The target is a bacterial DUF305 domain-containing protein.

Target sequence: MKKSQMALLSLLVVMPLTGMAQKAEMNMTHNMPDSPASKEYMAGMQKMHHNMMAAMKEQDPDRAFASGMAEHHKGAIAMAETELKYGKDPEMRKMAQEIIKAQKGEIEQLEKWLQK

Starting nanobody, numbered sequentially along the chain: QVKLEESGGGSVQAGGSLRLSCAASGHISSIYVMGWFRQVPGKEREGVARIGSLYGTTWYADSVRDRFTISQDNAKNTVYLQMNSLKLEDTAIYYCTLDEIWLPGGVTEDAVWGQGTQVTVSS

This is the structural model for those sequences.
């Protein structure tokens, strides 16, 4: 079975090339312009961060949690909207829809609690 | 229940512009998606543009990209569709929609629909 040893040698040779190609690919990705989806994800995360920082100025720790978590969930919904806009994978798109539904319900509970 | 009131349709020559408005009233969640679909008689309706209420995420059909612009005034629960460089193919009934879930080009079964406004583009 000499071809099995040639396949093993081929795997060994490919491993250094795969490592070099993987490293080069990582470097190229690091220098590539952001995709439209990545730009939208990052913009939404910046807005969410700003809103959460403002919300967490509450002096009562329970109110800070409820207010901050409500803003976190709004950012997560915006991220899911971006996934549904650009994403193609059915499993990830289904998860995005489920996130929107679940976190709208939690936002409602958090905001209702804040009005006590 | 939610009610949608559309305005701004009409007739225009090819190359011209129109601006549609849609105001939502009633019990409205703070988190929703509004937009526009259109239908040529005898054909299936198609999505035109959508905008999310939270962060203003937009979507456009390829056939209208760079010619149409959707915008919103969340204080009034109103969306606007600026339609520029209109073509004969843009002739349709335009329907405003409101939905709870973001679906580019589509709607859920729970979507609210306006009554529609005619847009006619002539040569």
């Amino acid at each position: 079975m000499k071809k099995s040893q040639m396949a093993l040698l081929s795997l060994l040779v490919v491993m250094p090339l795969t490592g070099m190609a993987q490293k080069a690919e990582m470097n190229m990705t690091h220098n590539m312009p952001d995709s439209p989806a990545s730009k939208e994800y990052m913009a939404g995360m910046q807005k969410m961060h700003h809103n959460m920082m403002a919300a967490m100025k509450e002096q009562d720790p329970d109110r800070a949690f409820a207010s901050g978590m409500a803003e976190h969930h709004k950012g997560a919904i915006a991220m899911a909207e971006t996934e549904l806009k650009y994403g193609k994978d059915p499993e990830m798109r289904k998860m995005a829809q489920e996130i929107i539904k679940a976190q709208k319900g939690e936002i409602e509970q958090l905001e209702k609690w804040l009005q006590k | 229940q939610v009610k949608l009131e559309e305005s701004g349709g009409g007739s225009v020559q090819a190359g011209g512009s129109l601006r549609l408005s849609c105001a939502a009233s009633g019990h409205i969640s703070s988190i929703y998606v509004m937009g526009w679909f259109r239908q040529v008689p005898g054909k299936e309706r198609e999505g035109v543009a959508r905008i999310g209420s939270l962060y203003g995420t937009t979507w456009y059909a390829d056939s209208v990209r760079d010619r149409f612009t959707i915008s919103q005034d969340n204080a009034k629960n109103t969306v606007y569709l600026q339609m520029n460089s209109l073509k004969l193919e843009d002739t349709a009934i335009y329907y405003c929609t409101l939905d709870e879930i973001w679906l580019p080009g589509g709607v859920t079964e729970d979507a609210v629909w306006g009554q529609g406004t005619q847009v006619t583009v002539s040569s």

Nothing here is measured in a lab: the structures are computed, and each effect is judged from a model's prediction of the interface.

## Variant 1

The binder takes three swaps, G52->L and L54->D in CDR2 and I101->L in CDR3, and by the model it is less likely to bind. L52 reaches target A78 and E81, and L101 lies against target I100 instead of K101. D54 trades leucine's packing on target K74 and I77 for a salt bridge to K47. Binder S30 and I31 gain contacts, but target K104 loses its packing with binder I31 and its salt bridge with binder E100. No single swap can be blamed, and the starting design remains the running best.

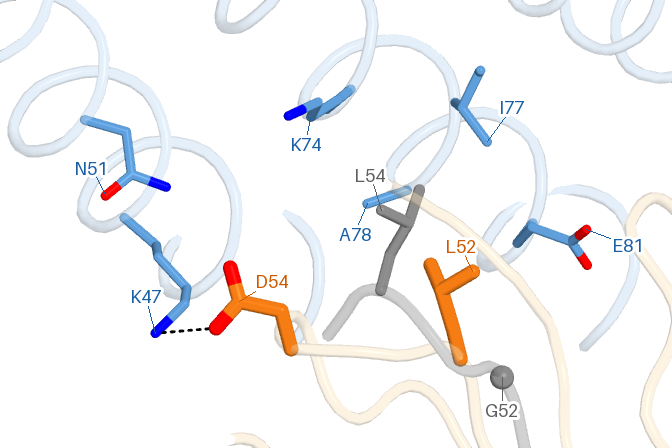
L54->D and G52->L near target K47, K74, I77, A78 and E81, with old side chains gray, new ones orange and target residues blue. The close-ups each come from a single predicted structure, whose polar contacts are dashed; the discussion ignores those that don't recur across predictions.

## Variant 2

L54->W alone makes binding far less likely, by the model. Leucine fits against target I77 and K74, whose long side chain offers a nonpolar stem. With tryptophan, the model cannot place the binder reliably, perhaps because the rigid indole suits this spot poorly. The swap is dropped.

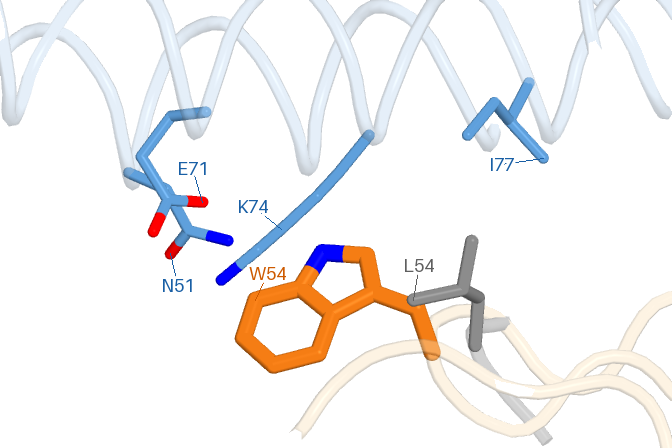
L54->W with target N51, E71, K74 and I77.

## Variant 3

With G52->W, the predicted chance of binding is about unchanged. Glycine only grazes target E81, whereas tryptophan rests against it. Binder Y55 and T57 gain contacts with target K47 and E40, while binder W102 and P104 lose packing on E81 and L84. Gains in CDR2 may offset losses in CDR3, and glycine stays.

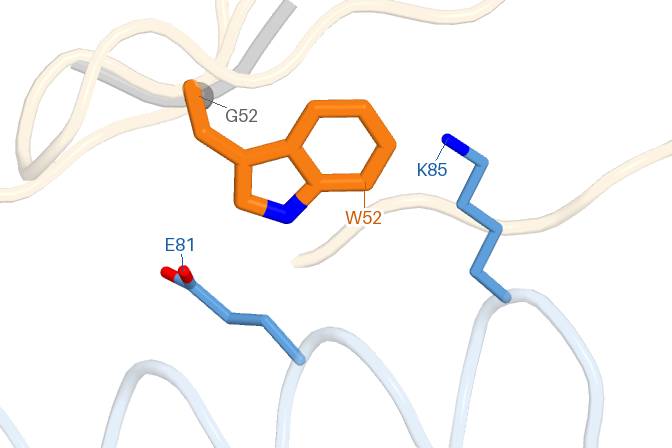
G52->W beside target E81 and K85.

## Variant 4

L54->Q gives a binder that the model finds less likely to bind. A polar amide replaces the hydrocarbon that covered target K74 and I77, and no dependable binding geometry emerges. The site probably favors a nonpolar side chain, so leucine is retained.

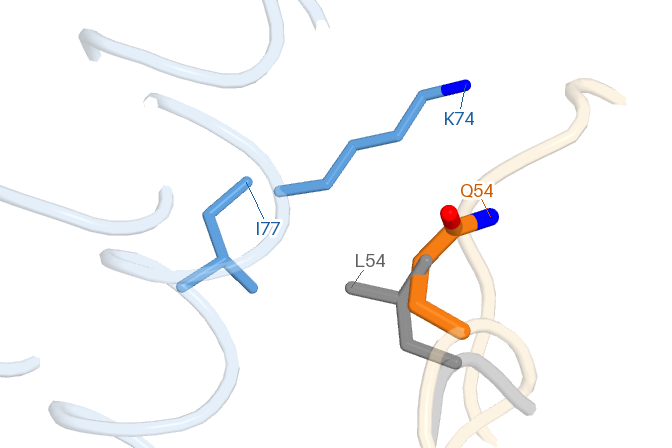
L54->Q near target K74 and I77.

## Variant 5

G52->S raises the modelled likelihood of binding. Serine turns a glancing contact with target E81 into a hydrogen bond, and binder L54 extends its packing to target A78. A small hydroxyl is a natural partner for a carboxylate, which plausibly accounts for the gain. This becomes the running best.

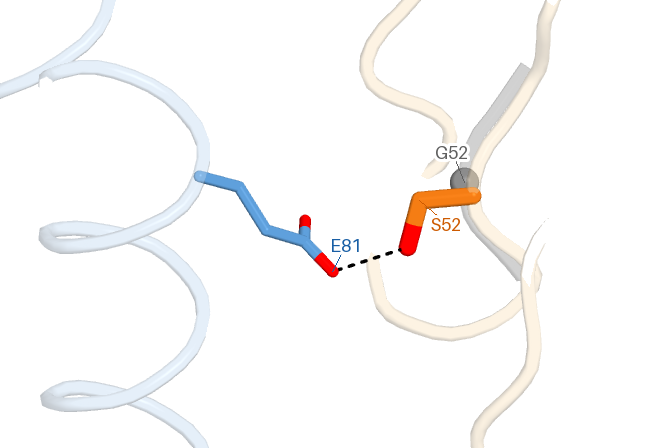
G52->S beside target E81.

## Variant 6

Combining S29->T in CDR1 with S52->E and W102->L leaves the binder far less likely to bind, by the model. In the running best, S29 hydrogen-bonds to target K104 and S52 to E81, while W102 packs against E81 and L84 and bonds to the E81 backbone. The variant's placement is too uncertain to assign new contacts. Repulsion between binder E52 and target E81 is one possible cause, but the effects cannot be separated. None of the swaps is kept.

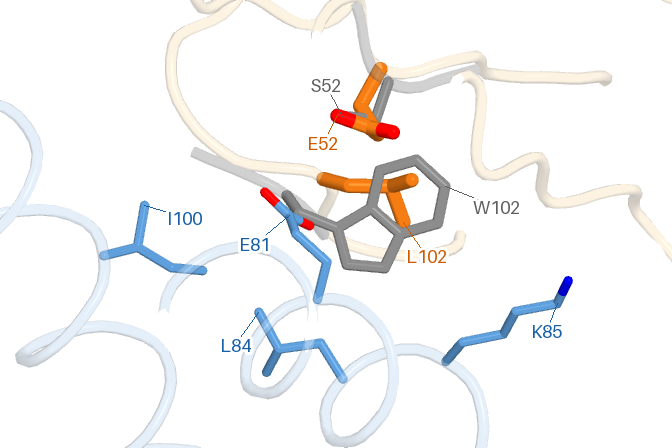
W102->L and S52->E with target E81, L84, K85 and I100.

## Variant 7

After Y55->Q in CDR2, binding is predicted to be far less likely. Tyrosine spans target G44, K47 and A78, whereas glutamine keeps only A78, and binder P104 also loses contact with target K85. Glycine and alanine leave room on a helix surface for a broad ring, and glutamine probably cannot fill it. Tyrosine stays.

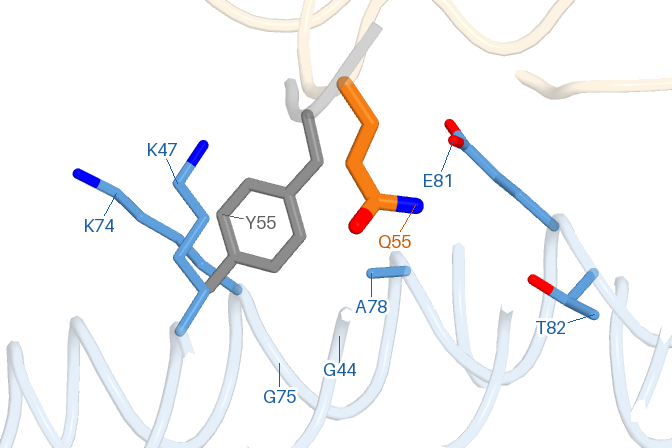
Y55->Q among target G44, K47, K74, G75 and A78.

## Variant 8

The CDR3 swap E100->F lowers the chance of binding, by the model. The backbone hydrogen bond to target K104 survives, but the salt bridge to that lysine disappears, and the ring finds no packing in return. The negative charge appears to matter, and glutamate is retained.

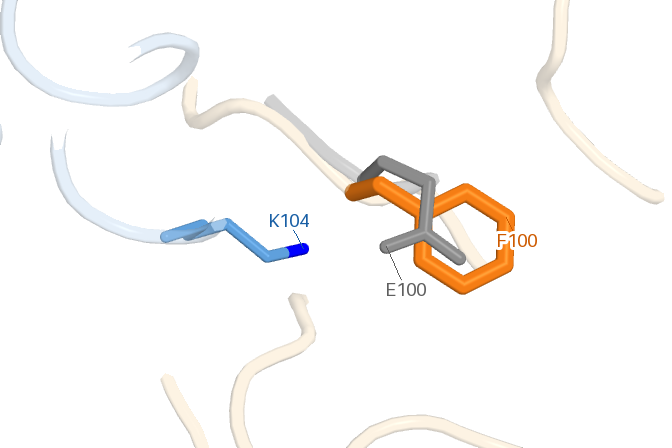
E100->F beside target K104.

## Variant 9

W102->P is more likely to bind, by the model. Proline still packs against target E81 but gives up tryptophan's contact with L84 and its hydrogen bond to the E81 backbone. Binder E100 also loses its backbone bond to target K104. These losses do not explain the gain, although a smaller residue may let CDR3 settle more comfortably. The variant becomes the running best.

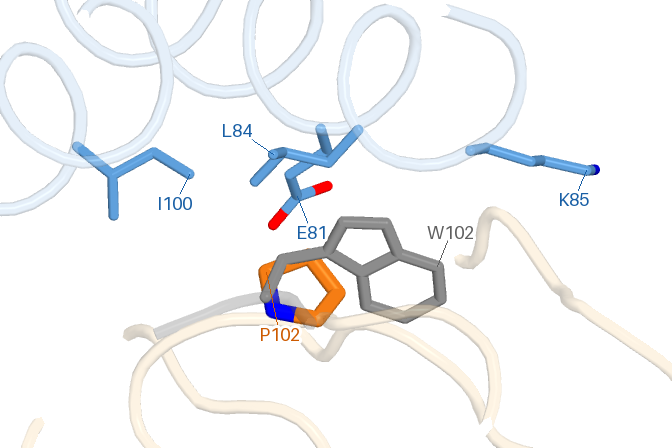
W102->P with target E81, L84, K85 and I100.

## Variant 10

With T57->K in CDR2, the model rates binding as less likely. Threonine lies against target E40, whereas lysine forms a salt bridge to it, packs on E81 and T82, and hydrogen-bonds to T82. Meanwhile, binder Y55 loses target G75 and binder P104 loses target K85. The long, charged side chain may cost more to accommodate than its contacts return, and it is not kept.

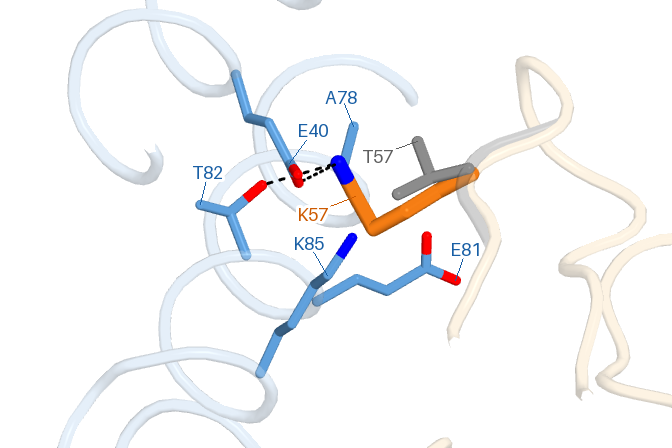
T57->K among target E40, A78, E81, T82 and K85.

## Variant 11

L54->F makes the binder far less likely to bind in the model. Phenylalanine touches the same target residues as leucine, K74, I77 and A78, but the surroundings shift. Binder S30 and I31 gain contacts, while I31 loses its backbone bond to target K104, Y55 leaves target G44 and I101 leaves target Q97. Together with the tryptophan and glutamine results, this suggests that the site needs leucine's shape as well as its nonpolar character. Leucine stays.

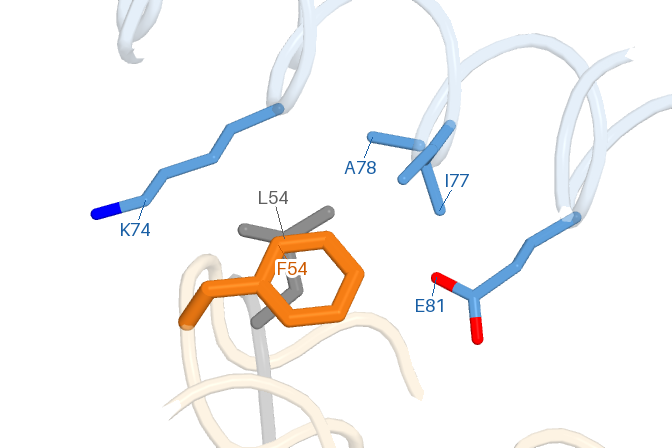
L54->F against target K74, I77, A78 and E81.

## Variant 12

For S52->F, the predicted likelihood of binding falls sharply. The ring packs on target E81 but cannot replace serine's hydrogen bond. Binder E100 regains its backbone bond to target K104 and P102 reaches target I100, without making up the difference. Since tryptophan was no worse than glycine here, the missing hydroxyl is a likelier cause than bulk alone. Serine is retained.

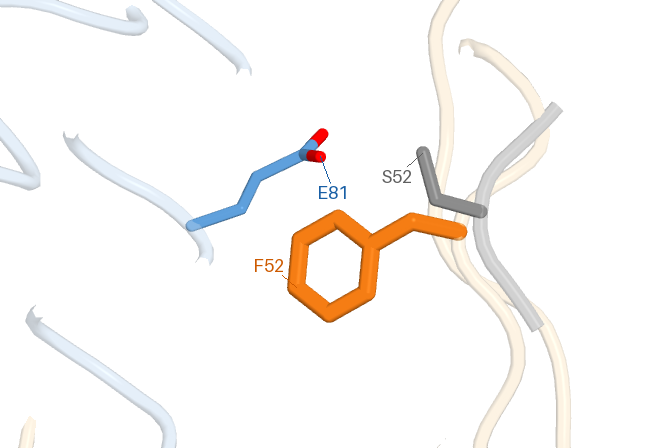
S52->F beside target E81.

## Variant 13

Together, S29->I, L54->S and P102->W make binding far less likely, by the model. I29 packs on target E108, where serine had only brushed K104, and W102 recovers target L84. S54 exchanges leucine's packing on target K74, I77 and A78 for a hydrogen bond to E81. Binder S30 and I31 gain contacts, but the salt bridge from binder E100 is lost, as is some packing by Y55 and I101. Earlier single swaps cast suspicion on positions 54 and 102, though their shares are unknown. All three swaps are dropped.

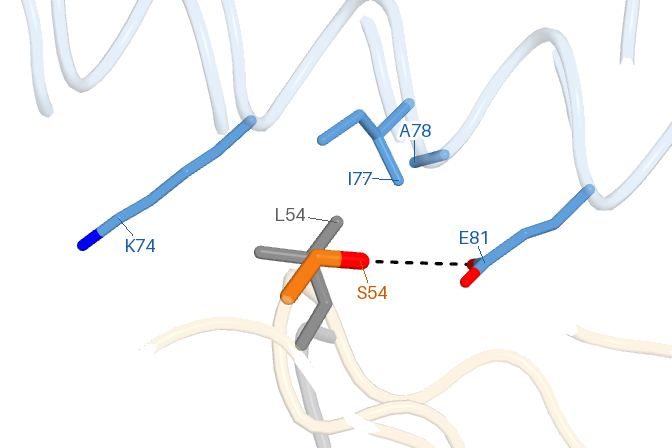
L54->S with target K74, I77, A78 and E81.

## Variant 14

A binder carrying V33->T in CDR1, with P102->F and G105->D in CDR3, is more likely to bind, by the model. Phenylalanine keeps proline's contact with target E81 and adds K85, and binder E100 recovers its backbone bond to target K104. Positions 33 and 105 make no persistent target contact before or after. The added packing may help, but so may indirect effects on the loops, so the credit belongs to the set. All three swaps enter the running best.

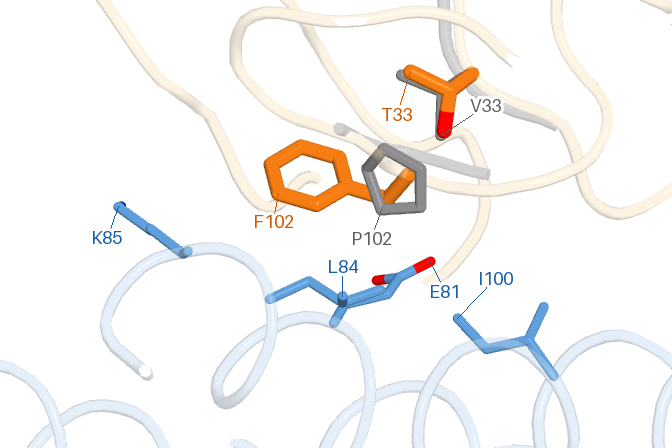
P102->F and V33->T with target E81, L84, K85 and I100.

## Variant 15

T57->R reduces the modelled chance of binding. Threonine only skims target E40, E81 and K85. Arginine forms salt bridges with both glutamates, packs on E40 and A78, and hydrogen-bonds to T82 and the A78 backbone. These contacts do not explain the decline. As with lysine, burying a long, charged side chain may be costly, and threonine stays.

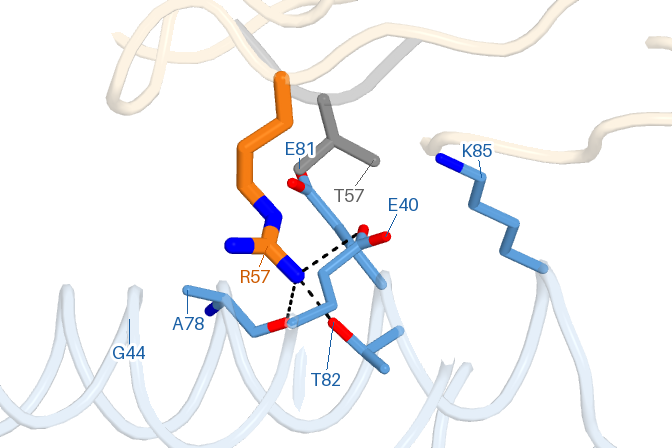
T57->R among target E40, A78, E81, T82 and K85.

## Variant 16

S29->T on its own is about as likely to bind as the running best, by the model. Both side chains carry a hydroxyl, and both hydrogen-bond to target K104. This suggests that the other swaps drove the decline in variant 6, although the background differs. Serine is retained.

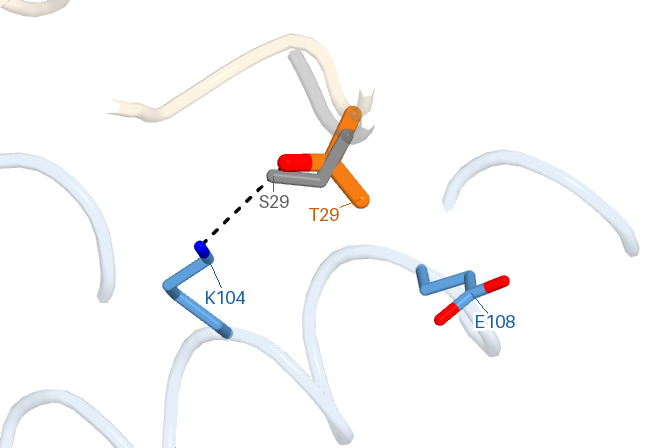
S29->T near target K104 and E108.

## Variant 17

The CDR2 swap T58->I makes little difference to the predicted likelihood of binding. Position 58 bonds to target K85 through its backbone, which isoleucine does equally well. Neighboring binder T57 gains packing and a hydrogen bond with target E81, without evident benefit. The running best is unchanged.

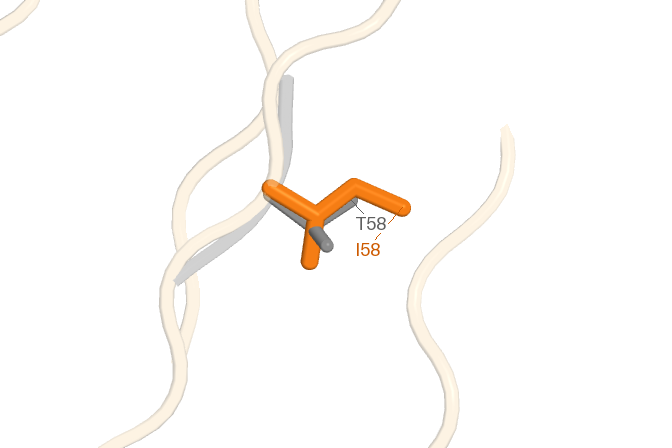
T58->I, with no target residue close enough to be drawn.

## Final design

The overall best is variant 14, which differs from the start by V33->T, G52->S, W102->F and G105->D. By the model, it is far more likely to bind than the starting nanobody, and its interface is predicted with confidence.

Final sequence: QVKLEESGGGSVQAGGSLRLSCAASGHISSIYTMGWFRQVPGKEREGVARISSLYGTTWYADSVRDRFTISQDNAKNTVYLQMNSLKLEDTAIYYCTLDEIFLPDGVTEDAVWGQGTQVTVSS

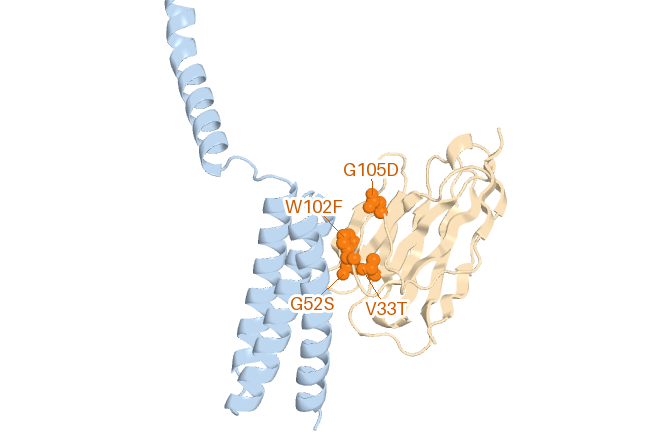
The final complex, with the target pale blue, the binder pale orange and side chains that differ from the start shown as orange spheres.

On this helical surface, the predictions favor a CDR2 with a small hydroxyl at position 52 for target E81, leucine at 54 against target K74, I77 and A78, and a broad tyrosine ring at 55 over target G44, K47 and A78. Target K104 is best met by an acidic residue at binder position 100, alongside hydrogen bonds from the hydroxyl at 29 and the backbone of I31. Nonpolar binder residues 101 to 104 cover target E81, L84, K85, Q97 and I100. At 102, proline is favored over tryptophan, while phenylalanine is supported only in combination with T33 and D105.

Positions 29 and 58 tolerate the swaps to threonine and isoleucine, respectively. The predictions argue against aromatic or polar replacements for binder L54, removing the hydroxyl at 52, the ring at 55 or the charge at 100, and placing lysine or arginine at 57, even though both find acidic partners on the target.